Scientist: The target is the hydrogenase maturation factor HypA from Desulfuribacillus: MHELSVMSGIIDVVSNSARENGIEKVKKVRLIVGQMSNALPDALQMGFEMLKETGPFTEDAVLEIEFIKTTVKCLDCEYEYHPEEGYIFTCPTCKSIRTEVIDGEQLYVDYYEGDESHDS

The starting design is a 90-residue minibinder: MLSKQEKKFLGFFEQLLRKNGFSDEAIAELVQEMREAFFVKEEELEEKYREIAEKVMRLFKSNDPKERYYLERQLEAMFDIYYYLYKKRQ

Backbone model:
Amino acid sequence: MHELSVMSGIIDVVSNSARENGIEKVKKVRLIVGQMSNALPDALQMGFEMLKETGPFTEDAVLEIEFIKTTVKCLDCEYEYHPEEGYIFTCPTCKSIRTEVIDGEQLYVDYYEGDESHDS
Amino acid sequence: MLSKQEKKFLGFFEQLLRKNGFSDEAIAELVQEMREAFFVKEEELEEKYREIAEKVMRLFKSNDPKERYYLERQLEAMFDIYYYLYKKRQ
Repeated sequence: MHELSVMSGIIDVVSNSARENGIEKVKKVRLIVGQMSNALPDALQMGFEMLKETGPFTEDAVLEIEFIKTTVKCLDCEYEYHPEEGYIFTCPTCKSIRTEVIDGEQLYVDYYEGDESHDS
Repeated sequence: MLSKQEKKFLGFFEQLLRKNGFSDEAIAELVQEMREAFFVKEEELEEKYREIAEKVMRLFKSNDPKERYYLERQLEAMFDIYYYLYKKRQ
């Protein structure tokens, strides 16, 4: 189970950080999700809604996702391209198979927003 | 009786079908079958879900391999949530 486990870990990270920073209610979490992470944004949204009650989130808290396409660089001709989903095979320009992923592997919390505790 | 989370799950399933162009009649039928899946015996849960997912793919009108792959991946992710909710009922 990929997306639900990922979301559980994200909620743990946000919960611990909010606690340490005196933030009592979290209203928004922003994730950066690379195409190569293999986490589906819609599945992460569902996981957030299912697990939201386990963390310090308001009922109307939202998950915002920035999706990053995979970028590959050909090591022979330096052409950069976005491969189609799934596989990275050959440079479309020179047909080389010597390629390097240079973007699209992210999966992390960019930031979260919430209200600070006001008690003494 | 369905929990608040189970109702949300059915809502996600309905929206997935709607985004993929299923007719209102197909959506109503498939959502009802998914609702009934929460009440099957534990040894039947995988088979019941697979039957529903296969029916979704049979009724899906697109022949675009990328669109079909995406829908299948979404149904796989939804199985994990269904399983989580089903086990929570126990």

How does it sit?

Colleague: All structures and outcomes here are computed rather than measured, so real binding may differ. Binder helices 1 and 4 cover a hydrophobic patch, with Phe12, Met78, Ile81 and Leu85 gathered around target Met46 and Met50. Binder Tyr70, Arg73 and Gln74 rest on target Leu40, and several basic side chains pair with nearby target acids.

Scientist: What does the binder trial Lys61Pro + Glu72Ala + Met78Tyr do?

Colleague: Predicted affinity is essentially unchanged, so the starting design remains the baseline, the best design so far, on which each trial is built and judged. Positions 61 and 72 make no lasting target contact, and Tyr78 lies against target Met46 as the methionine does.

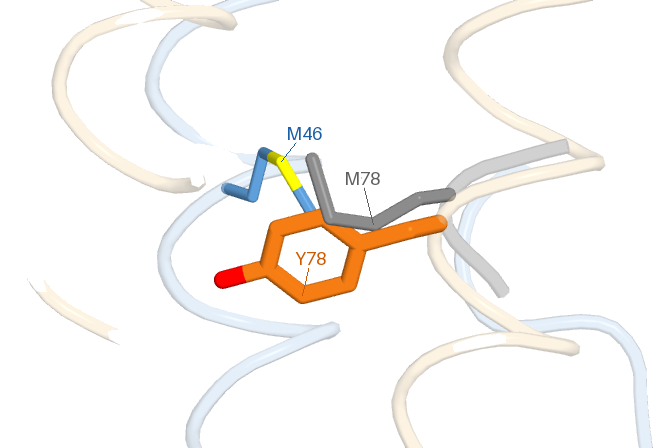
Met78Tyr beside target Met46, with the old side chain gray, the new one orange and the target residue blue. Here and below, any dashes link polar atoms that lie close in one sampled model; some don't hold up in repeat predictions, and the text doesn't count them.

Scientist: And Phe12Leu + Met78Phe + Asp80Glu?

Colleague: Predicted affinity falls sharply. Phe12 spans target Met46, Glu49 and Met50, whereas leucine reaches only Met46. Positions 78 and 80 keep their partners, so the missing ring at 12 is a plausible cause, though it is not isolated.

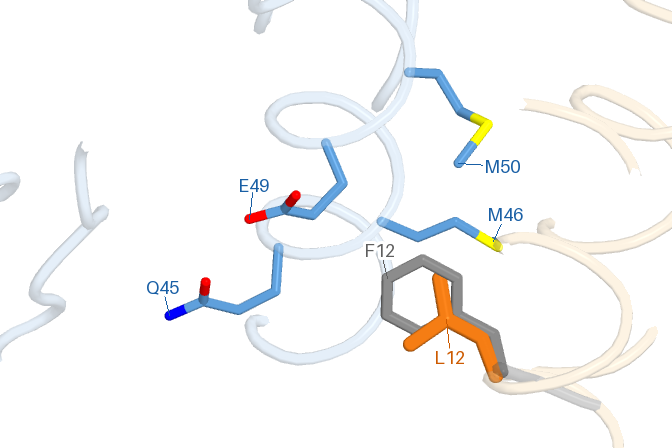
Phe12Leu with target Gln45, Met46, Glu49 and Met50.

Scientist: What about Phe9Val + Phe12Met + Asp80Asn?

Colleague: That is predicted to destabilize the complex greatly. Two rings facing the target's methionine patch disappear, but the binder cannot be placed reliably, so its new contacts are unknown.

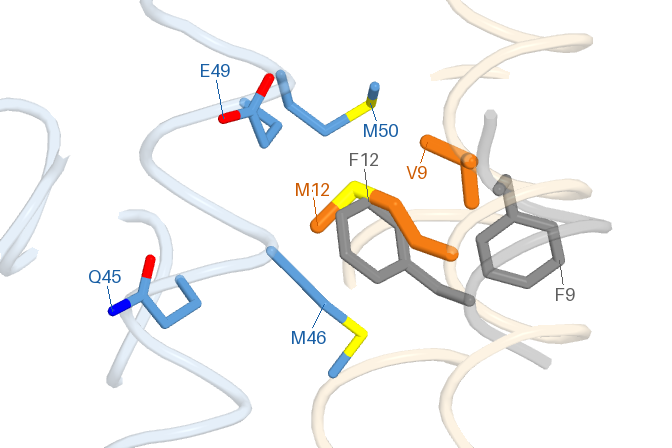
Phe12Met and Phe9Val near target Gln45, Met46, Glu49 and Met50.

Scientist: How does Gln5Tyr + Arg73Glu fare?

Colleague: It is expected to reduce affinity severely, and the pose becomes uncertain. In the baseline, Gln5 hydrogen-bonds to target Glu53 and the Met50 backbone, while Arg73 pairs with target Glu3. Reversing that charge could turn attraction into repulsion.

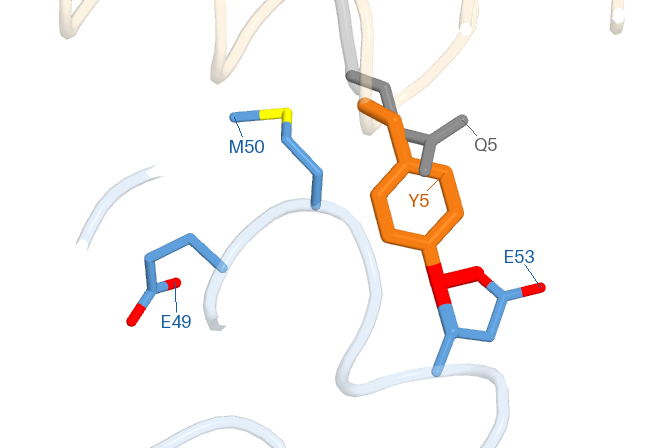
Gln5Tyr with target Glu49, Met50 and Glu53.

Scientist: And Tyr70Arg + Arg73Met + Ile81Leu?

Colleague: Predicted affinity falls steeply. Arg70 forms a salt bridge with target Asp42, but Met73 gives up arginine's bonds to target Glu3 and the Asn38 backbone, and target Leu40 is largely uncovered. Leu81 trades target Met50 for Leu4. The new salt bridge apparently cannot offset these losses.

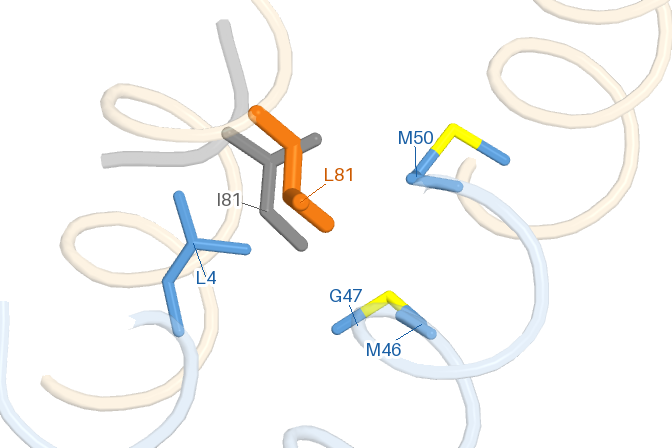
Ile81Leu among target Leu4, Met46, Gly47 and Met50.

Scientist: What comes of Asp24Glu + Gln74Glu + Ile81Thr?

Colleague: They are predicted to destabilize the complex strongly, leaving no dependable pose. Asp24 has no regular target partner, but Gln74 hydrogen-bonds to target Asp42, which may repel a glutamate. Threonine also offers the target's methionines less hydrophobic surface than isoleucine.

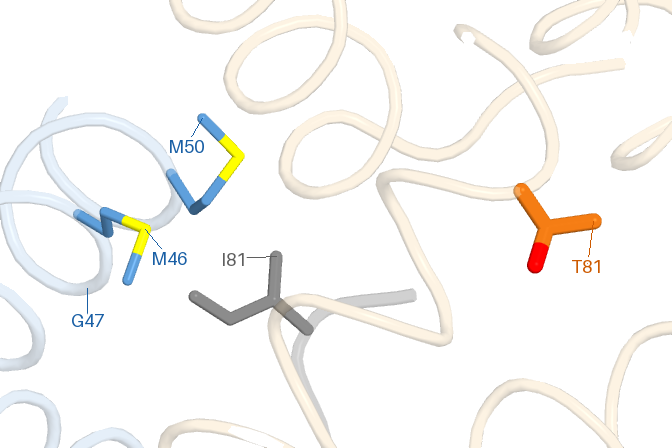
Ile81Thr overlaid on the baseline pose, with target Met46, Gly47 and Met50.

Scientist: And Lys4Tyr + Gln74Asp + Ile81Val?

Colleague: Predicted affinity again falls a long way, with the binder's placement unresolved. Lys4's salt bridge to target Glu59 is no longer possible. An acid at 74 and a smaller residue at 81 recur here, so both are suspects.

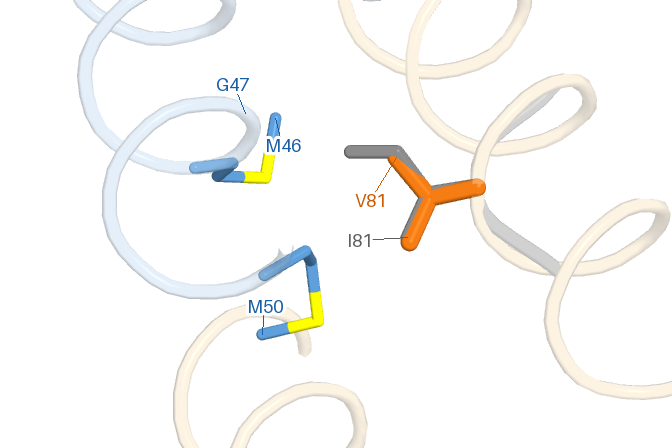
Ile81Val overlaid on the baseline pose, with target Met46, Gly47 and Met50.

Scientist: What about Lys19Arg + Lys66Arg + Met78Tyr?

Colleague: This trial is expected to enhance affinity and becomes the baseline. Arg19 keeps the salt bridge to target Asp42, and Tyr78 hydrogen-bonds to that acid as binder Tyr70 stops doing so. Where Lys66 has no steady partner, arginine pairs with target Glu84 and lies against Glu85 and Tyr87. Since Met78Tyr also appears in a neutral trial, this new foothold seems the likeliest contributor.

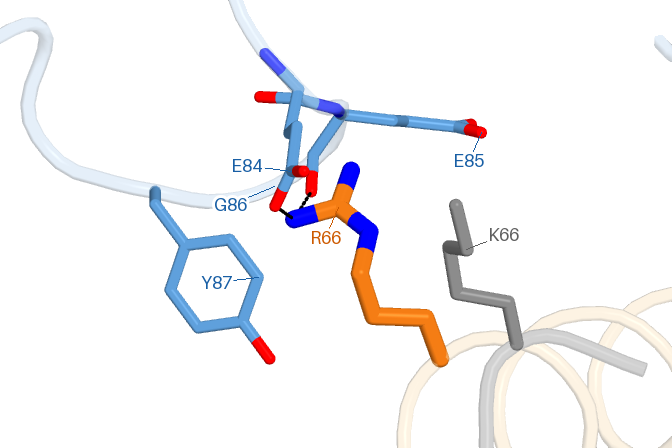
Lys66Arg with target Glu84, Glu85, Gly86 and Tyr87.

Scientist: From there, what does Phe12Ile + Ala77Asn + Asp80Val do?

Colleague: It is expected to reduce affinity greatly, and no trustworthy pose emerges. It removes the ring covering target Gln45, Met46 and Glu49, along with Asp80's hydrogen bond to the target Met1 backbone. Ala77 grazes target Glu3, Leu40 and Ala43, so asparagine might crowd them.

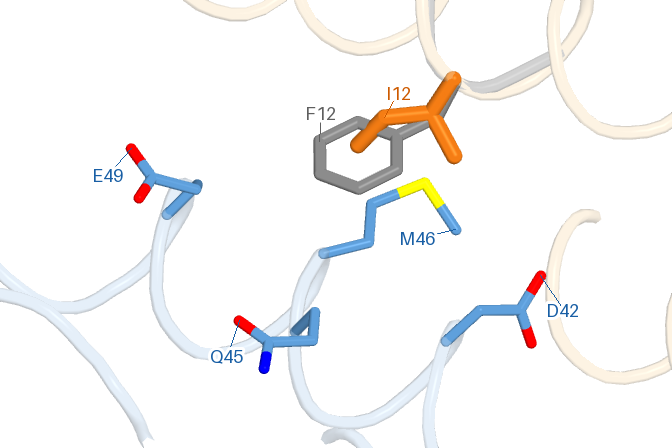
Phe12Ile overlaid on the baseline pose, with target Asp42, Gln45, Met46 and Glu49.

Scientist: And Phe12Pro + Arg73Gln + Ala77Thr?

Colleague: That combination is predicted to destabilize the complex severely. The new contacts cannot be read with confidence, but proline probably disturbs helix 1 besides removing the ring, and glutamine may not reproduce Arg73's hold on target Asn38 and Leu40.

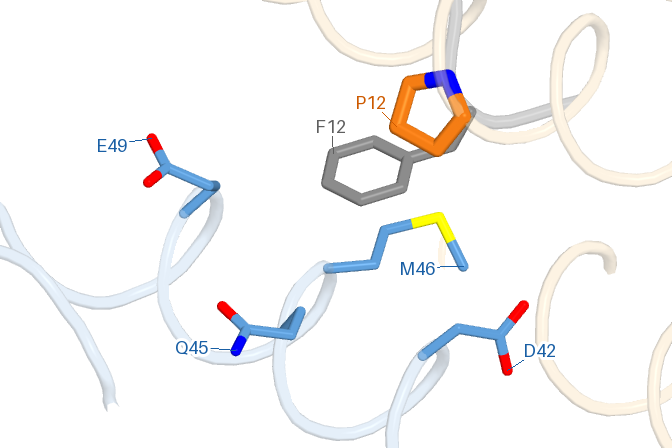
Phe12Pro overlaid on the baseline pose, with target Asp42, Gln45, Met46 and Glu49.

Scientist: How does Gln74His + Ile81Phe fare?

Colleague: Predicted affinity rises, and both mutations join the baseline. His74 keeps the hydrogen bond to target Asp42 and adds contact with Leu40. Ile81 touches target Leu4, Met46 and Met50, while phenylalanine also reaches Glu3, Ala43 and Gly47. The ring plausibly fills the room left by that small alanine and glycine.

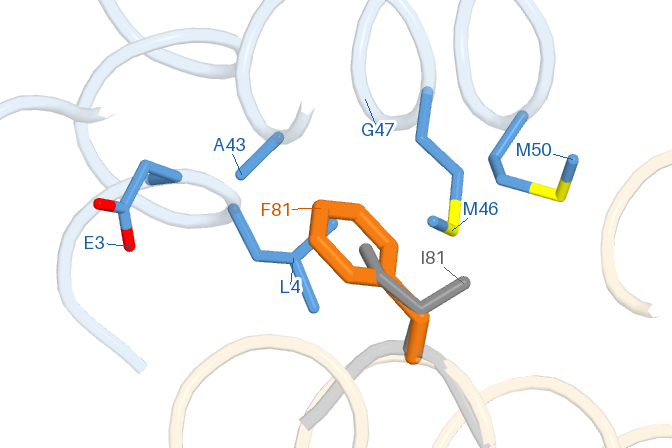
Ile81Phe among target Glu3, Leu4, Ala43, Met46, Gly47 and Met50.

Scientist: And Tyr70Glu + His74Ile?

Colleague: The pair is expected to reduce affinity. Glu70 loses tyrosine's faint contact with target Leu40. Ile74 sits against target Asp42 but cannot hydrogen-bond as histidine does, and binder Tyr78 loses its bond there too. Covering a charge without a polar partner may be costly.

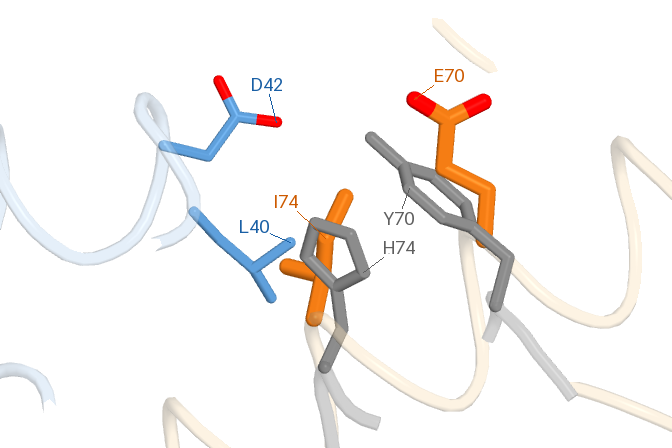
His74Ile and Tyr70Glu beside target Leu40 and Asp42.

Scientist: What about Leu16Glu + Phe81Gln?

Colleague: Predicted affinity falls sharply. Glu16 brings a negative charge close to target Asp42, which the leucine only brushes. Gln81 hydrogen-bonds to the target Ala43 backbone but loses the ring's contacts with Glu3, Gly47 and Met50. Repulsion and poorer packing could both contribute.

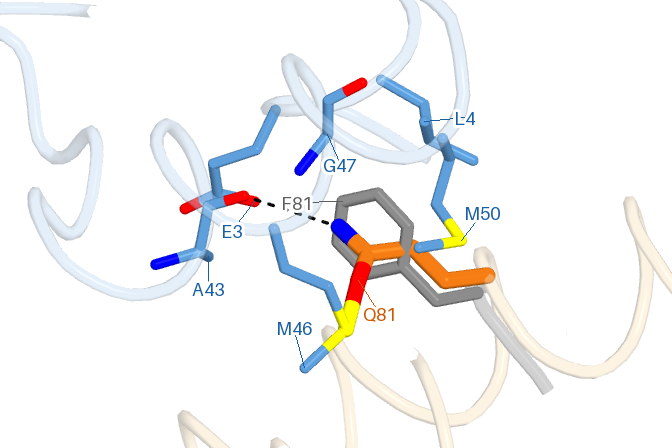
Phe81Gln among target Glu3, Leu4, Ala43, Met46, Gly47 and Met50.

Scientist: And Gln5Asn + Phe12Leu + Phe81Ile?

Colleague: These are predicted to destabilize the complex. Asn5 lacks glutamine's hydrogen bond to the target Met50 backbone, Leu12 exchanges target Gln45 for Asp42, and Ile81 falls short of target Glu3 and Gly47. That fits a preference for rings at 12 and 81.

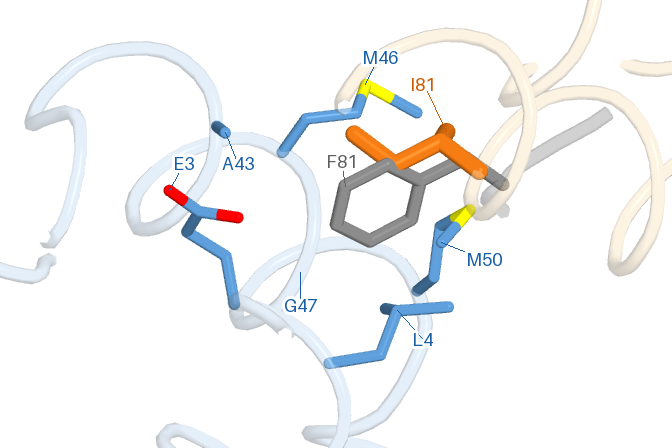
Phe81Ile among target Glu3, Leu4, Ala43, Met46, Gly47 and Met50.

Scientist: What comes of Phe22Leu + Phe79Gly + Tyr84Trp?

Colleague: They are predicted to stabilize the complex, and all three enter the baseline. Tryptophan keeps tyrosine's contacts with target Leu4 and Leu51 and extends to Met50 and Thr54, so its broader ring may explain the gain. Positions 22 and 79 have no steady target partners, so contacts cannot tell us their role.

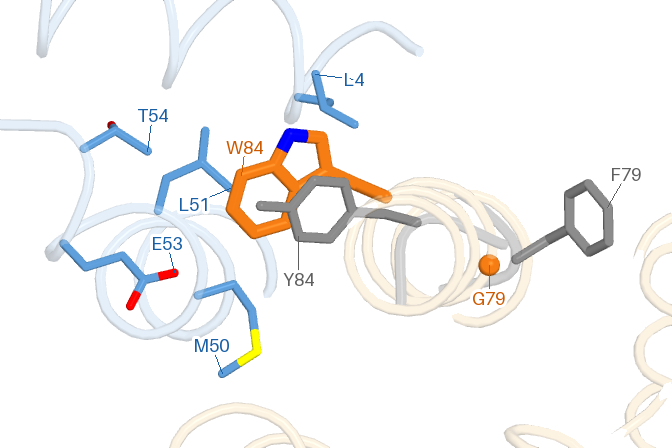
Tyr84Trp and Phe79Gly, with target Leu4, Met50, Leu51, Glu53 and Thr54.

Scientist: And Arg66Lys + Phe81Ile + Trp84Tyr?

Colleague: Predicted affinity falls with these reversions. Lys66 holds target Glu84 but not Glu85, Ile81 loses target Glu3, Gly47 and Leu51, and binder Tyr84 misses target Met50 and Thr54. Hydrogen bonds return at binder Gln5 and Tyr78, apparently without making up the difference.

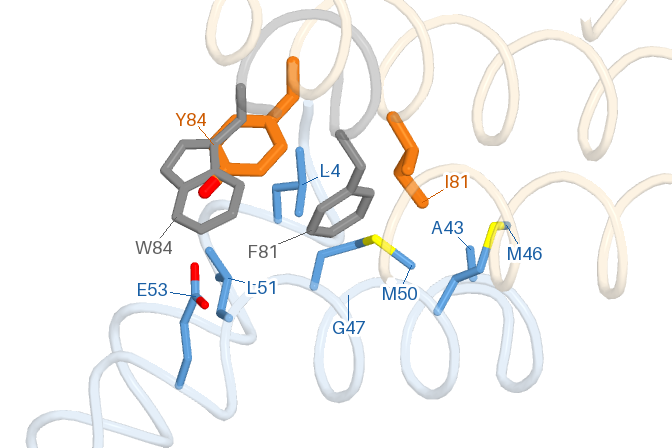
Phe81Ile and Trp84Tyr near target Leu4, Met46, Gly47, Met50 and Leu51.

Scientist: What does Lys8His + Phe12Leu + Asp80His do?

Colleague: It is expected to reduce affinity substantially. His8 touches target Met50 but forfeits lysine's salt bridge to Glu49, and Leu12 retains only target Met46. His80 still bonds to the target Met1 backbone, though it loses Leu4, so the helix 1 mutations look more responsible.

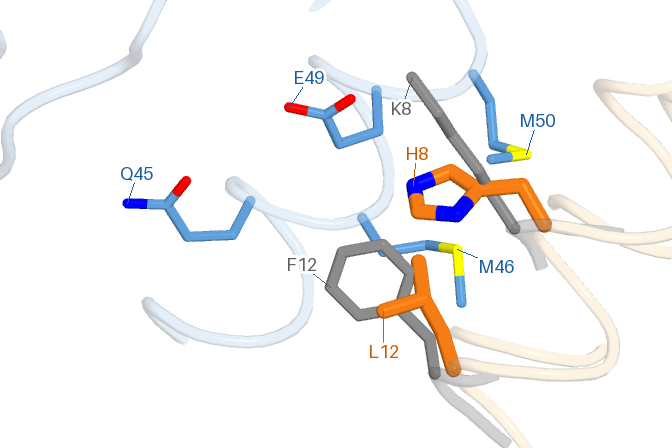
Phe12Leu and Lys8His with target Gln45, Met46, Glu49 and Met50.

Scientist: How about Gln5Glu + His74Leu + Asp80Glu?

Colleague: This trial is predicted to destabilize the complex. Glu5 leaves target Met50 and sits near the like-charged Glu53. Leu74 keeps target Leu40 but puts a nonpolar group against Asp42, and Glu80 loses the hydrogen bond to target Met1. Any of these could matter.

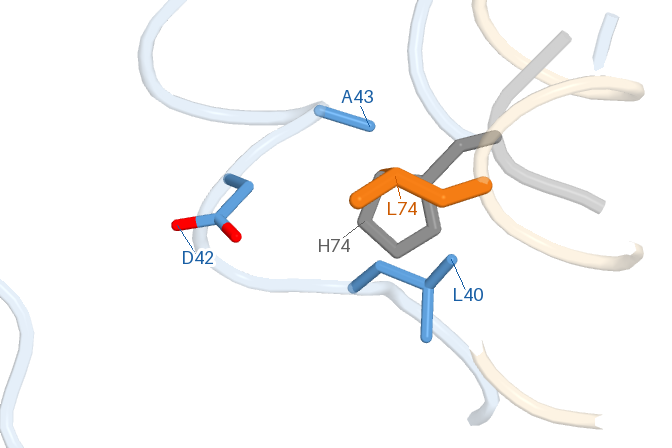
His74Leu beside target Leu40, Asp42 and Ala43.

Scientist: And Lys4Thr + Arg73Lys?

Colleague: Predicted affinity falls. Thr4 loses the salt bridge to target Glu59. Lys73, though still positive, bonds to neither target Glu3 nor the Asn38 backbone and only skims Leu40, suggesting that arginine's reach and branched hydrogen-bonding tip matter beyond charge.

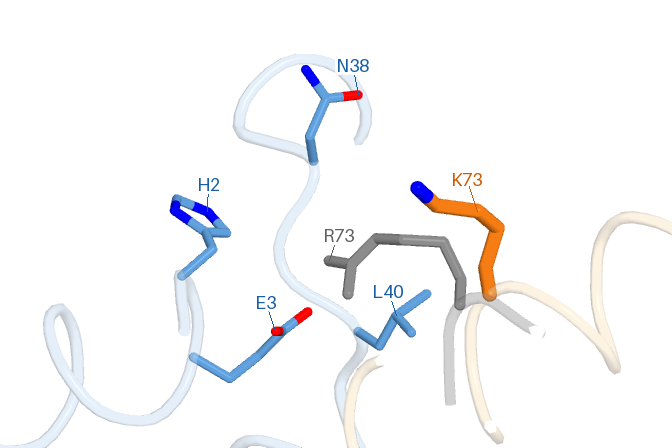
Arg73Lys with target His2, Glu3, Asn38 and Leu40.

Scientist: Which design is best overall?

Colleague: The baseline carrying Lys19Arg + Phe22Leu + Lys66Arg + Gln74His + Met78Tyr + Phe79Gly + Ile81Phe + Tyr84Trp. Its predicted affinity is far above the starting design's, and its interface is modelled with confidence. Its sequence is: MLSKQEKKFLGFFEQLLRRNGLSDEAIAELVQEMREAFFVKEEELEEKYREIAEKVMRLFKSNDPRERYYLERHLEAYGDFYYWLYKKRQ

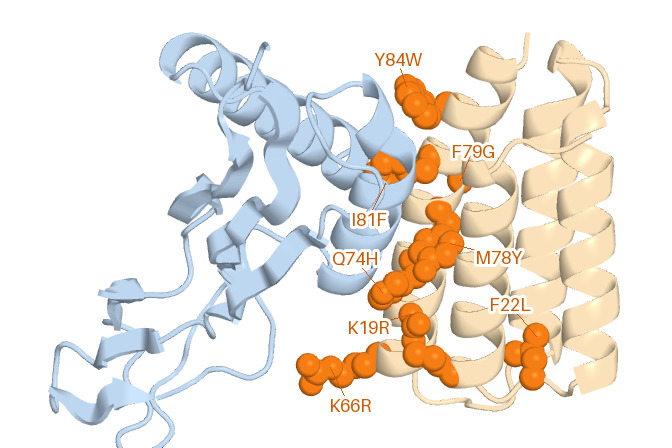
The whole final complex, with the target pale blue, the binder pale orange and side chains that differ from the start as orange spheres.

Scientist: So what does this target want from a binder?

Colleague: The predictions favor an aromatic core of binder Phe12, Phe81 and Trp84 over target Leu4, Met46, Met50 and Leu51, supported by binder Phe9, Tyr78 and Leu85. Around it they favor positive side chains: Arg73 at target Glu3 and Asn38, Arg66 at target Glu84 and Glu85, Arg19 at target Asp42, and lysines 4, 8 and 88 at target Glu59, Glu49 and Glu53. Histidine suits position 74, beside target Leu40 and Asp42, and aspartate suits 80, by the target Met1 backbone.

Because the mutations come in groups, each individual preference is an inference. With that caution, the predictions favor avoiding nonaromatic residues at 12 and 81, replacements for Arg73, aliphatic residues at 74, and acids at 5, 16 or 74, where they would face the target's own negative charges.